Engineer: The target is a transcriptional regulator from Xanthomonadaceae.

Target sequence: MKALDLAIEIAQGPAALARALGIKPPSIFGWYARKRIPAERCAAIEAATGVPRHALRPDIFPVPSLRGGVAGGSAIEAPPVQPSDPVTSKPI

Starting binder: SNYIKELVKLIVKEVKKLKEEGKSEESLERAYDRIMRRMRRLLRKAGPKNLREAVKKARKFVSNIIYKLIAKGGYEEVMLEAKKANQ

Here is the predicted structure of the unmutated complex.
Amino acid sequence: MKALDLAIEIAQGPAALARALGIKPPSIFGWYARKRIPAERCAAIEAATGVPRHALRPDIFPVPSLRGGVAGGSAIEAPPVQPSDPVTSKPI
Amino acid sequence: SNYIKELVKLIVKEVKKLKEEGKSEESLERAYDRIMRRMRRLLRKAGPKNLREAVKKARKFVSNIIYKLIAKGGYEEVMLEAKKANQ
Repeated sequence: MKALDLAIEIAQGPAALARALGIKPPSIFGWYARKRIPAERCAAIEAATGVPRHALRPDIFPVPSLRGGVAGGSAIEAPPVQPSDPVTSKPI
Repeated sequence: SNYIKELVKLIVKEVKKLKEEGKSEESLERAYDRIMRRMRRLLRKAGPKNLREAVKKARKFVSNIIYKLIAKGGYEEVMLEAKKANQ
């Protein structure tokens, strides 16, 4: 629930977070009561606050790990370093 | 401007009741709605210069208090905050 605390802080309160998500504050209070954020809400929380869904529900969403993040032998397209250019556009 | 003490006392009472009975989605919504109705009555009785702005601030305050109580369980801290806010 530390990740949800951070999301609430970023949104500047539970009422503000609820508004950003299009829900009522009691829904957020319910997540604390059950110590569980609904899986379907994690993407919207991430979009509203930047708190990643794997921090909100690590039991469901794996960290984009070294196995997933750099797999494929071509890490050039989506490395953590974002190239300033999309790709060298030279056609040849 | 004593409505803050009454409002915090109501919130604490409602949250304590929820912890004893269980915090279903419906119970949380009903408690929240009761708190909001009382908050609006107390604000109208207090007669603020700008009722709409006072309601907006009080809603933010209520949500923060409920959050602290449910997430942190700090009833005495919340009561102390209410005393300070009423100064």

Analyst: All structures and binding outcomes here are predictions, not measurements.

Engineer: In the binder, Glu29 rests on target Pro26 and Ile70 on target Phe29. Is Glu29Asn/Ile70Leu predicted to bind worse than the starting design?

Analyst: Yes, far worse. Asn29 only grazes Pro26, while Leu70 still meets Phe29. The shorter reach at 29 or the altered branching at 70 could be responsible.

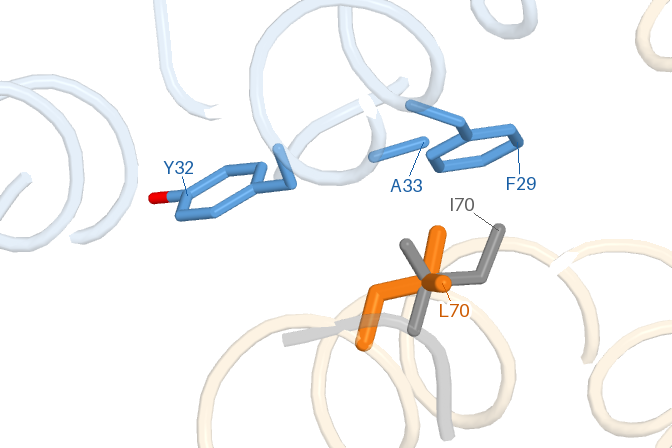
Ile70Leu by target Phe29, Tyr32 and Ala33, with the old side chain gray, the new one orange and target residues blue. Only one of the repeated predictions is pictured each time, with dashes for its possible hydrogen bonds; some don't hold up in repeat predictions, and the text doesn't count them.

Engineer: Binder Leu10 has no steady target contact, and Ile66 touches target Phe29. Would Leu10Phe/Ile66Val outcompete the running best?

Analyst: Yes, it is predicted to, so both mutations carry forward. Phe10 stays off the interface and Val66 still touches Phe29, so the contacts don't explain the gain.

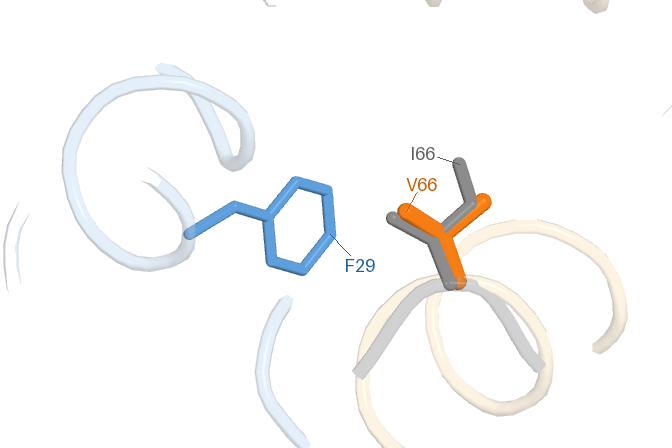
Ile66Val beside target Phe29.

Engineer: Binder Ser24 brushes target Arg34, and Leu28 lies against target Phe29. Would swapping to Ser24Gln/Leu28Phe improve our hit?

Analyst: No, a large predicted setback. Gln24 has no steady contact, while Phe28 spreads over target Phe29, Gly30 and Ala33. The ring may crowd that surface, or the binder's loop may need serine.

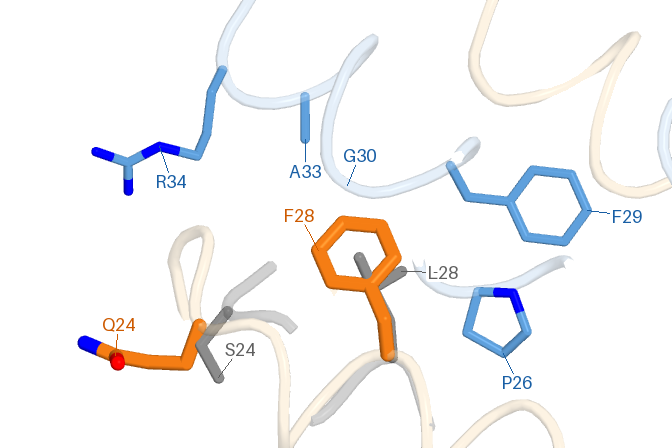
Ser24Gln/Leu28Phe near target Phe29, Gly30, Ala33 and Arg34.

Engineer: Binder Tyr32 covers target Pro25, Pro26 and Phe29, and binder Ile70 also meets Phe29. Is Tyr32Ile/Ile70Gly worse at binding?

Analyst: Yes, far worse in the prediction, with no reliable placement on the target. Shrinking both side chains probably strips away much of the nonpolar cover around Phe29.

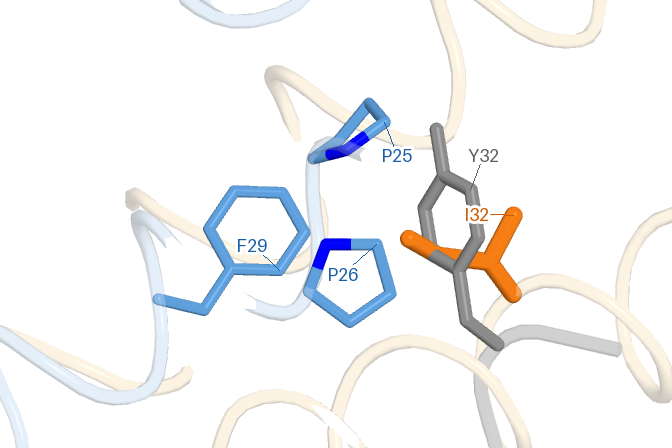
Tyr32Ile laid onto the earlier design's pose, by target Pro25, Pro26 and Phe29.

Engineer: Binder Glu25 hydrogen-bonds to target Ser27, while binder Arg59 has no steady partner. Would Glu25Asp/Arg59Glu outcompete the running best?

Analyst: Yes, it is expected to win, and both mutations stay. Asp25 trades Ser27 for a salt bridge with target Arg34, which the shorter acid may suit. Glu59 makes no steady contact, though its reversed charge could also contribute.

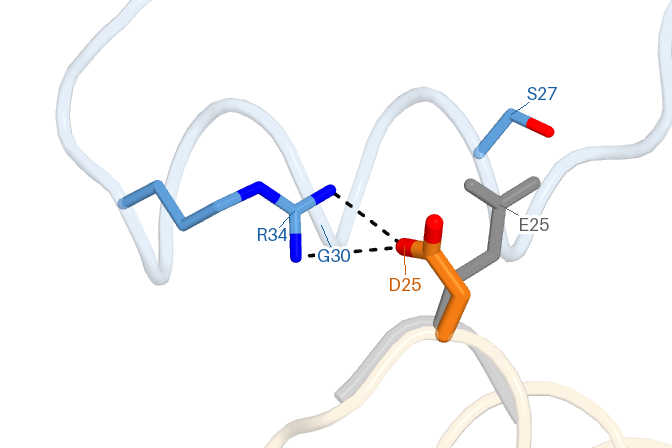
Glu25Asp with target Ser27, Gly30 and Arg34.

Engineer: Binder Glu29 now pairs with target Lys24, and binder Tyr32 still covers the target's two prolines and Phe29. Would Glu29Gln/Tyr32Leu be an improvement?

Analyst: No, a major computed setback, with no dependable pose. Glutamine lacks the charge for a salt bridge, and leucine lacks a flat ring to lay against proline. Either loss could matter.

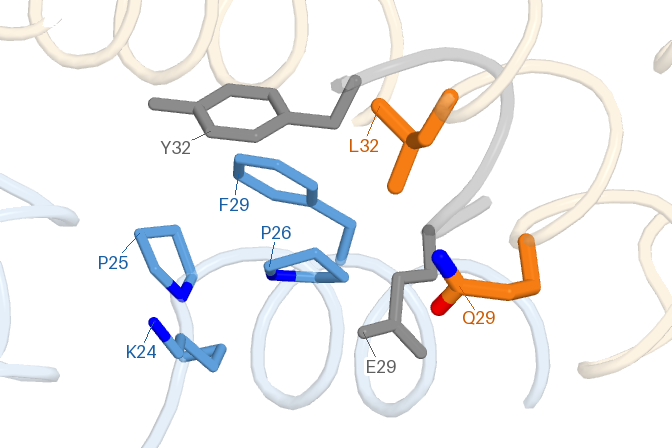
Glu29Gln/Tyr32Leu near target Lys24, Pro25, Pro26 and Phe29.

Engineer: Tyr32Asp/Ala71Arg replaces that same tyrosine, plus the binder alanine touching the target's own Tyr32. Does this mutant bind worse?

Analyst: Yes, it is modelled as far worse. Arg71 keeps target Tyr32 and adds a salt bridge to target Asp5, but Asp32 reaches only target Pro26, and binder Glu29 loses target Lys24. The new charge pair apparently cannot make up for these losses.

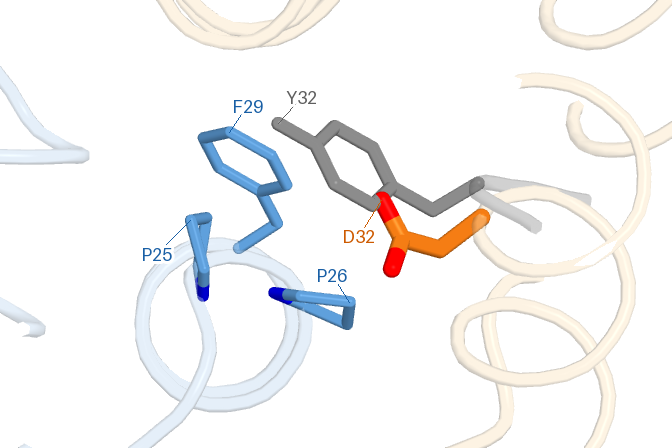
Tyr32Asp facing target Pro25, Pro26 and Phe29.

Engineer: Binder Asp25 pairs with target Arg34, and Ala71 touches target Tyr32. Would Asp25Gln/Ala71Ile beat the running best?

Analyst: No, it is predicted to lose. Gln25 hydrogen-bonds to the target's Arg34 and Pro26 backbone and touches its Ile92, while Ile71 stays on target Tyr32. Binder Glu29 exchanges target Lys24 for Pro26. Losing two salt bridges probably outweighs the additions.

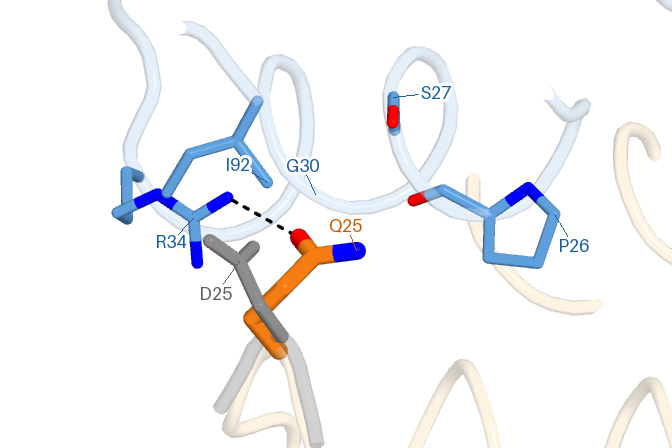
Asp25Gln among target Pro26, Ser27, Arg34 and Ile92.

Engineer: Binder Tyr67 hydrogen-bonds to target Asp5 and touches target Ile8, Pro14 and Tyr32. Binder Lys72 forms a salt bridge with Asp5. Would swapping to Tyr67Arg/Lys72Tyr improve our hit?

Analyst: Yes, a predicted improvement, and both carry forward. Arg67 takes over the Asp5 bridge, keeps the other contacts and adds target Phe29, while Tyr72 lies against Asp5 and hydrogen-bonds to it. Arginine's long stem and charged tip plausibly suit this mixed patch. Elsewhere, binder Glu59 gains target Ala15 and a bridge to target Arg19, and binder Glu29 meets target Pro26.

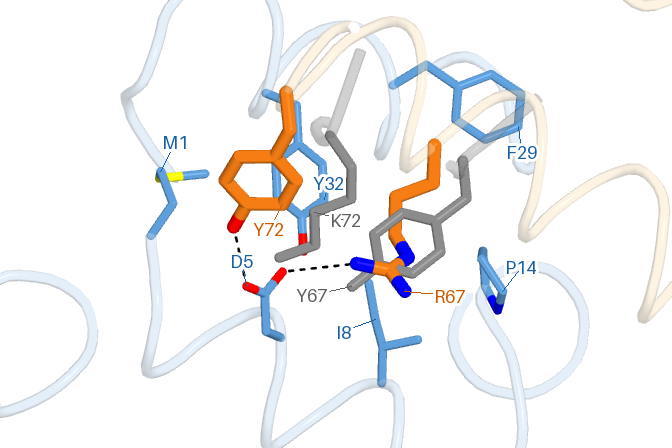
Tyr67Arg/Lys72Tyr with target Asp5, Ile8, Pro14, Phe29 and Tyr32.

Engineer: Binder Lys23 touches target Ala33, and its backbone hydrogen-bonds to target Arg34. Val66 meets target Phe29. Is Lys23Leu/Val66Ile worse at binding?

Analyst: No, they're predicted to be comparable, so the running best stands. Leu23 keeps Ala33 without the hydrogen bond, Ile66 keeps Phe29, and binder Ser63 also reaches that ring. These small changes may cancel.

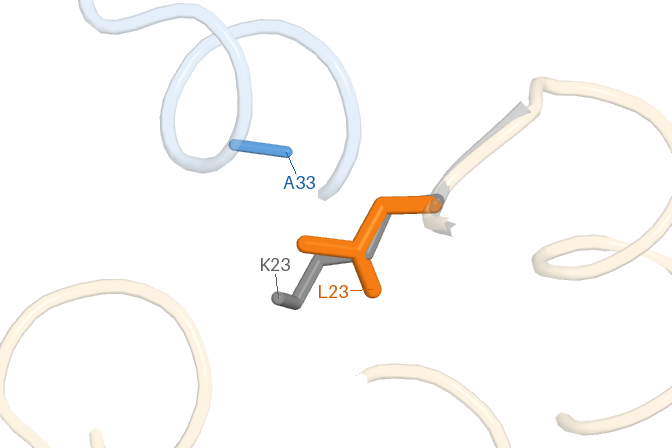
Lys23Leu beside target Ala33.

Engineer: Binder Ser63 sits against target Pro14, and binder Tyr32 against target Pro25, Pro26 and Phe29. Would Tyr32Glu/Ser63Thr outcompete the running best?

Analyst: No, it is expected to lose heavily, and its placement is uncertain. An acid likely suits that nonpolar patch poorly, though threonine's extra methyl may also hurt.

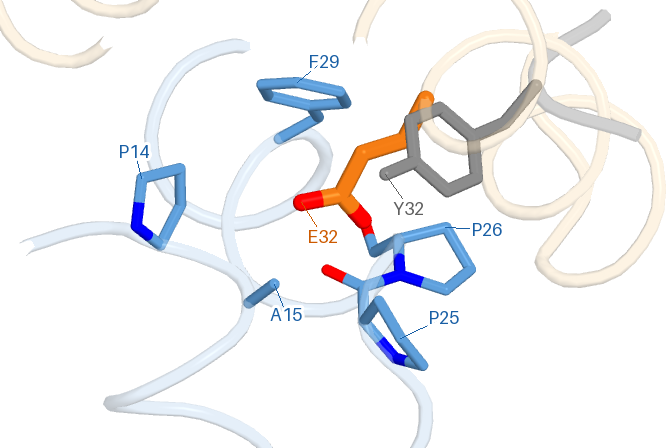
Tyr32Glu near target Pro25, Pro26 and Phe29.

Engineer: Binder Val55 has no steady target contact. Would Val55Glu/Ser63Ala, which also changes the serine on target Pro14, improve our hit?

Analyst: No, a predicted setback. Glu55 stays off the interface and Ala63 keeps Pro14. Binder Arg67 gains a hydrogen bond to target Tyr32, while binder Lys60 loses target Gln12. These shifts don't clearly explain the result.

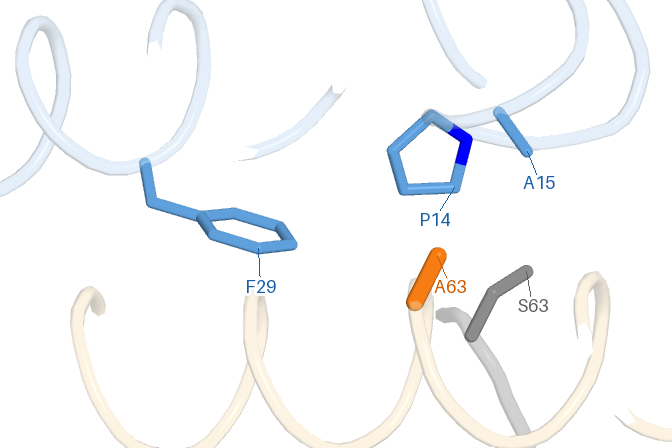
Ser63Ala by target Pro14, Ala15 and Phe29.

Engineer: Binder Lys23 contacts target Ala33 and Arg34, and Arg67 bridges to target Asp5 across a nonpolar patch. Does Lys23Tyr/Arg67Tyr bind worse?

Analyst: Yes, worse as modelled. Tyr23 keeps both contacts, and Tyr67 keeps the packing but offers Asp5 only a hydrogen bond. Binder Glu59, Asn64 and Ile70 lose target Arg19, Pro14 and Tyr32, respectively. That suggests the charge at 67 helps, although this mutant doesn't isolate it.

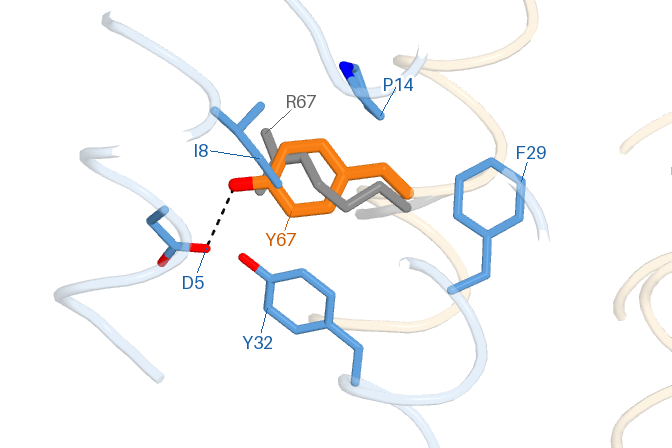
Arg67Tyr with target Asp5, Ile8, Pro14, Phe29 and Tyr32.

Engineer: Binder Glu29 pairs with target Lys24 and touches target Pro26, while Ser63 meets target Pro14. Would Glu29Ile/Ser63His outcompete the running best?

Analyst: No, the prediction puts it far behind, without a trustworthy pose. Isoleucine cannot form the salt bridge, and histidine may be too bulky beside Pro14.

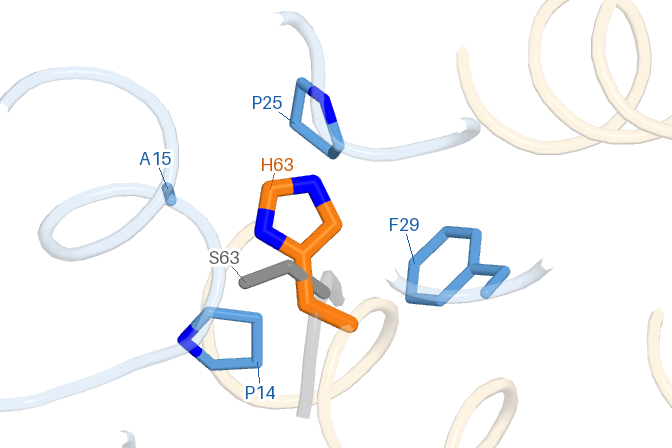
Ser63His near target Pro14, Ala15, Pro25 and Phe29.

Engineer: Lys23Asp/Ser63Met changes the lysine by target Ala33 and Arg34 and the serine on target Pro14. Would that swap help?

Analyst: No, a large computed setback. Asp23 keeps its contacts, and Met63 spans target Pro14, Ala15, Pro25 and Phe29. However, binder Arg67 loses target Ile8 and Pro14, and binder Lys60 loses target Gln12. Methionine may gain its contacts by displacing its neighbors.

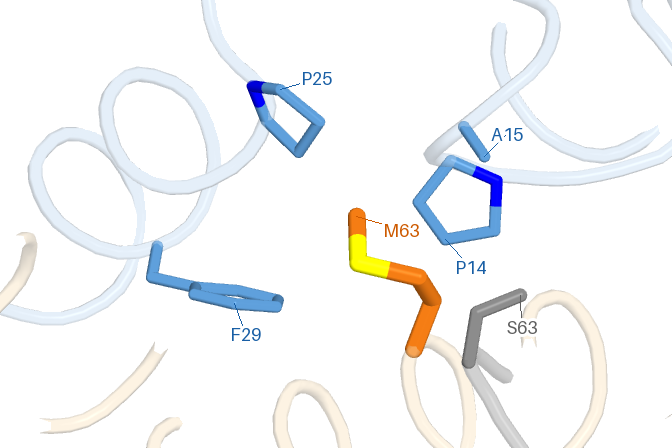
Ser63Met among target Pro14, Ala15, Pro25 and Phe29.

Engineer: Binder Leu28 lies on target Phe29, and Ala71 on target Tyr32. Is Leu28Asp/Ala71Asn worse at binding?

Analyst: Yes, predicted to be far worse, with no convincing bound arrangement. Both mutations put polar groups against aromatic rings, where shedding water would probably bring little return.

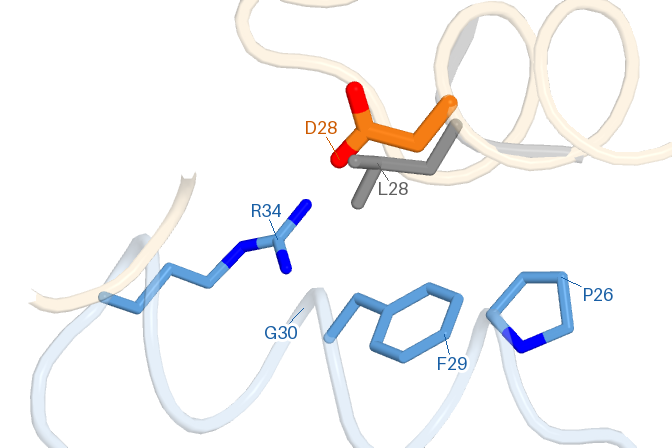
Leu28Asp laid onto the earlier design's pose, by target Pro26, Phe29, Gly30 and Arg34.

Engineer: Binder Ser24 grazes target Arg34, while Glu59 touches target Ala15 and pairs with target Arg19. Would Ser24Gln/Glu59Tyr beat the running best?

Analyst: No, it is expected to lose by a wide margin. Gln24 has no steady contact, Tyr59 keeps only Ala15, and binder Lys60 loses target Gln12. The missing bridge is a likely cause, but Ser24Gln has now appeared in two heavy losses.

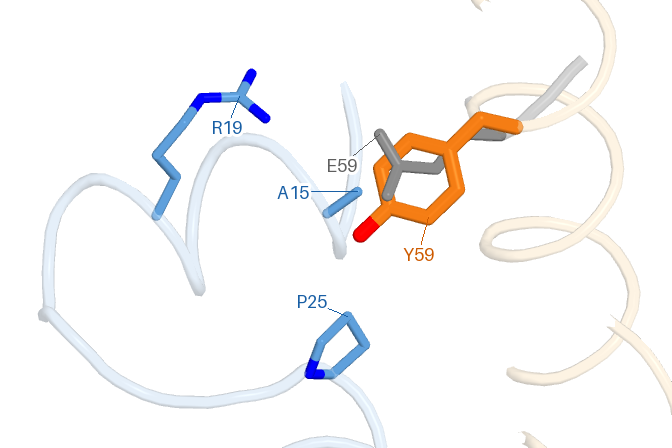
Glu59Tyr with target Ala15, Arg19 and Pro25.

Engineer: Binder Ile70 nestles against target Phe29, Tyr32 and Ala33. Would Glu59Ala/Ile70Pro, which also replaces the partner of target Arg19, improve our hit?

Analyst: No, a severe predicted setback, with no reliable pose. Alanine cannot pair with Arg19, and proline probably distorts the binder's third helix.

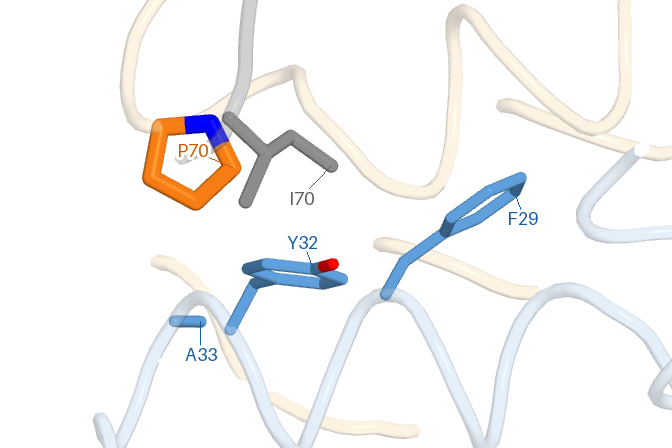
Ile70Pro laid onto the earlier design's pose, by target Phe29, Tyr32 and Ala33.

Engineer: Binder Lys60 touches target Gln12, and Ile70 holds that same three-residue patch. Does Lys60Gln/Ile70Phe bind worse?

Analyst: Yes, far worse as computed. Gln60 loses its contact, and Phe70 keeps target Phe29 and Ala33 but not target Tyr32. Binder Glu59 and Tyr72 also let go of target Arg19 and Asp5. The larger ring may push the helix out of position.

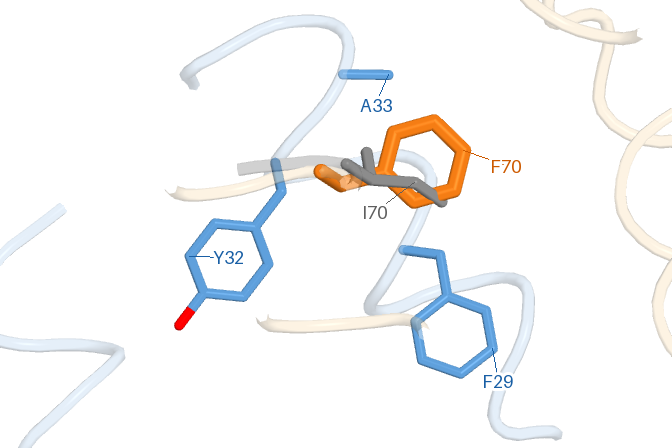
Ile70Phe beside target Phe29, Tyr32 and Ala33.

Engineer: Which design comes out best overall?

Analyst: The one carrying Leu10Phe/Glu25Asp/Arg59Glu/Ile66Val/Tyr67Arg/Lys72Tyr. It has a confidently modelled interface and is predicted to bind far better than the start.

Final binder: SNYIKELVKFIVKEVKKLKEEGKSDESLERAYDRIMRRMRRLLRKAGPKNLREAVKKAEKFVSNIVRKLIAYGGYEEVMLEAKKANQ

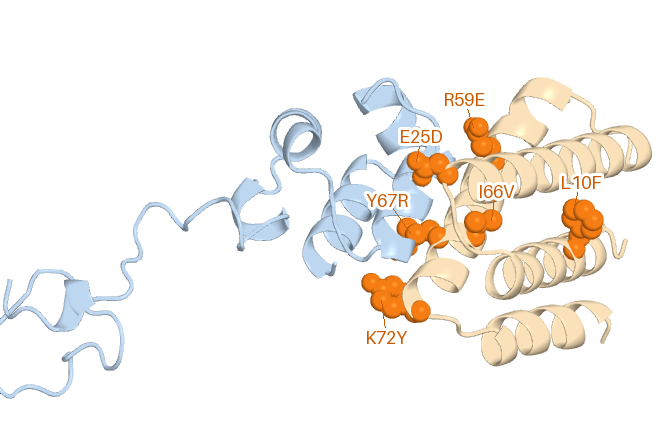
The final complex, with the target pale blue, the binder pale orange and side chains that differ from the start as orange spheres.

Engineer: What does this target want from a binder?

Analyst: The predictions favor a snug nonpolar cluster around target Phe29. On the binder, that means leucine at 28, tyrosine at 32 to cover target Pro25 and Pro26 too, valine or isoleucine at 66, and isoleucine at 70. Small residues, Ser63 and Ala71, fit against target Pro14 and Tyr32.

Around that cluster they favor complementary charges: binder Asp25, Glu29 and Glu59 facing target Arg34, Lys24 and Arg19, and binder Arg67, supported by Tyr72, facing target Asp5.

They disfavor replacing binder Tyr32 or Ile70, adding bulk at 28 or 63, putting polar groups in the cluster, giving up salt bridges, and possibly glutamine at 24. Because the mutations come in pairs, each single-position preference remains an inference.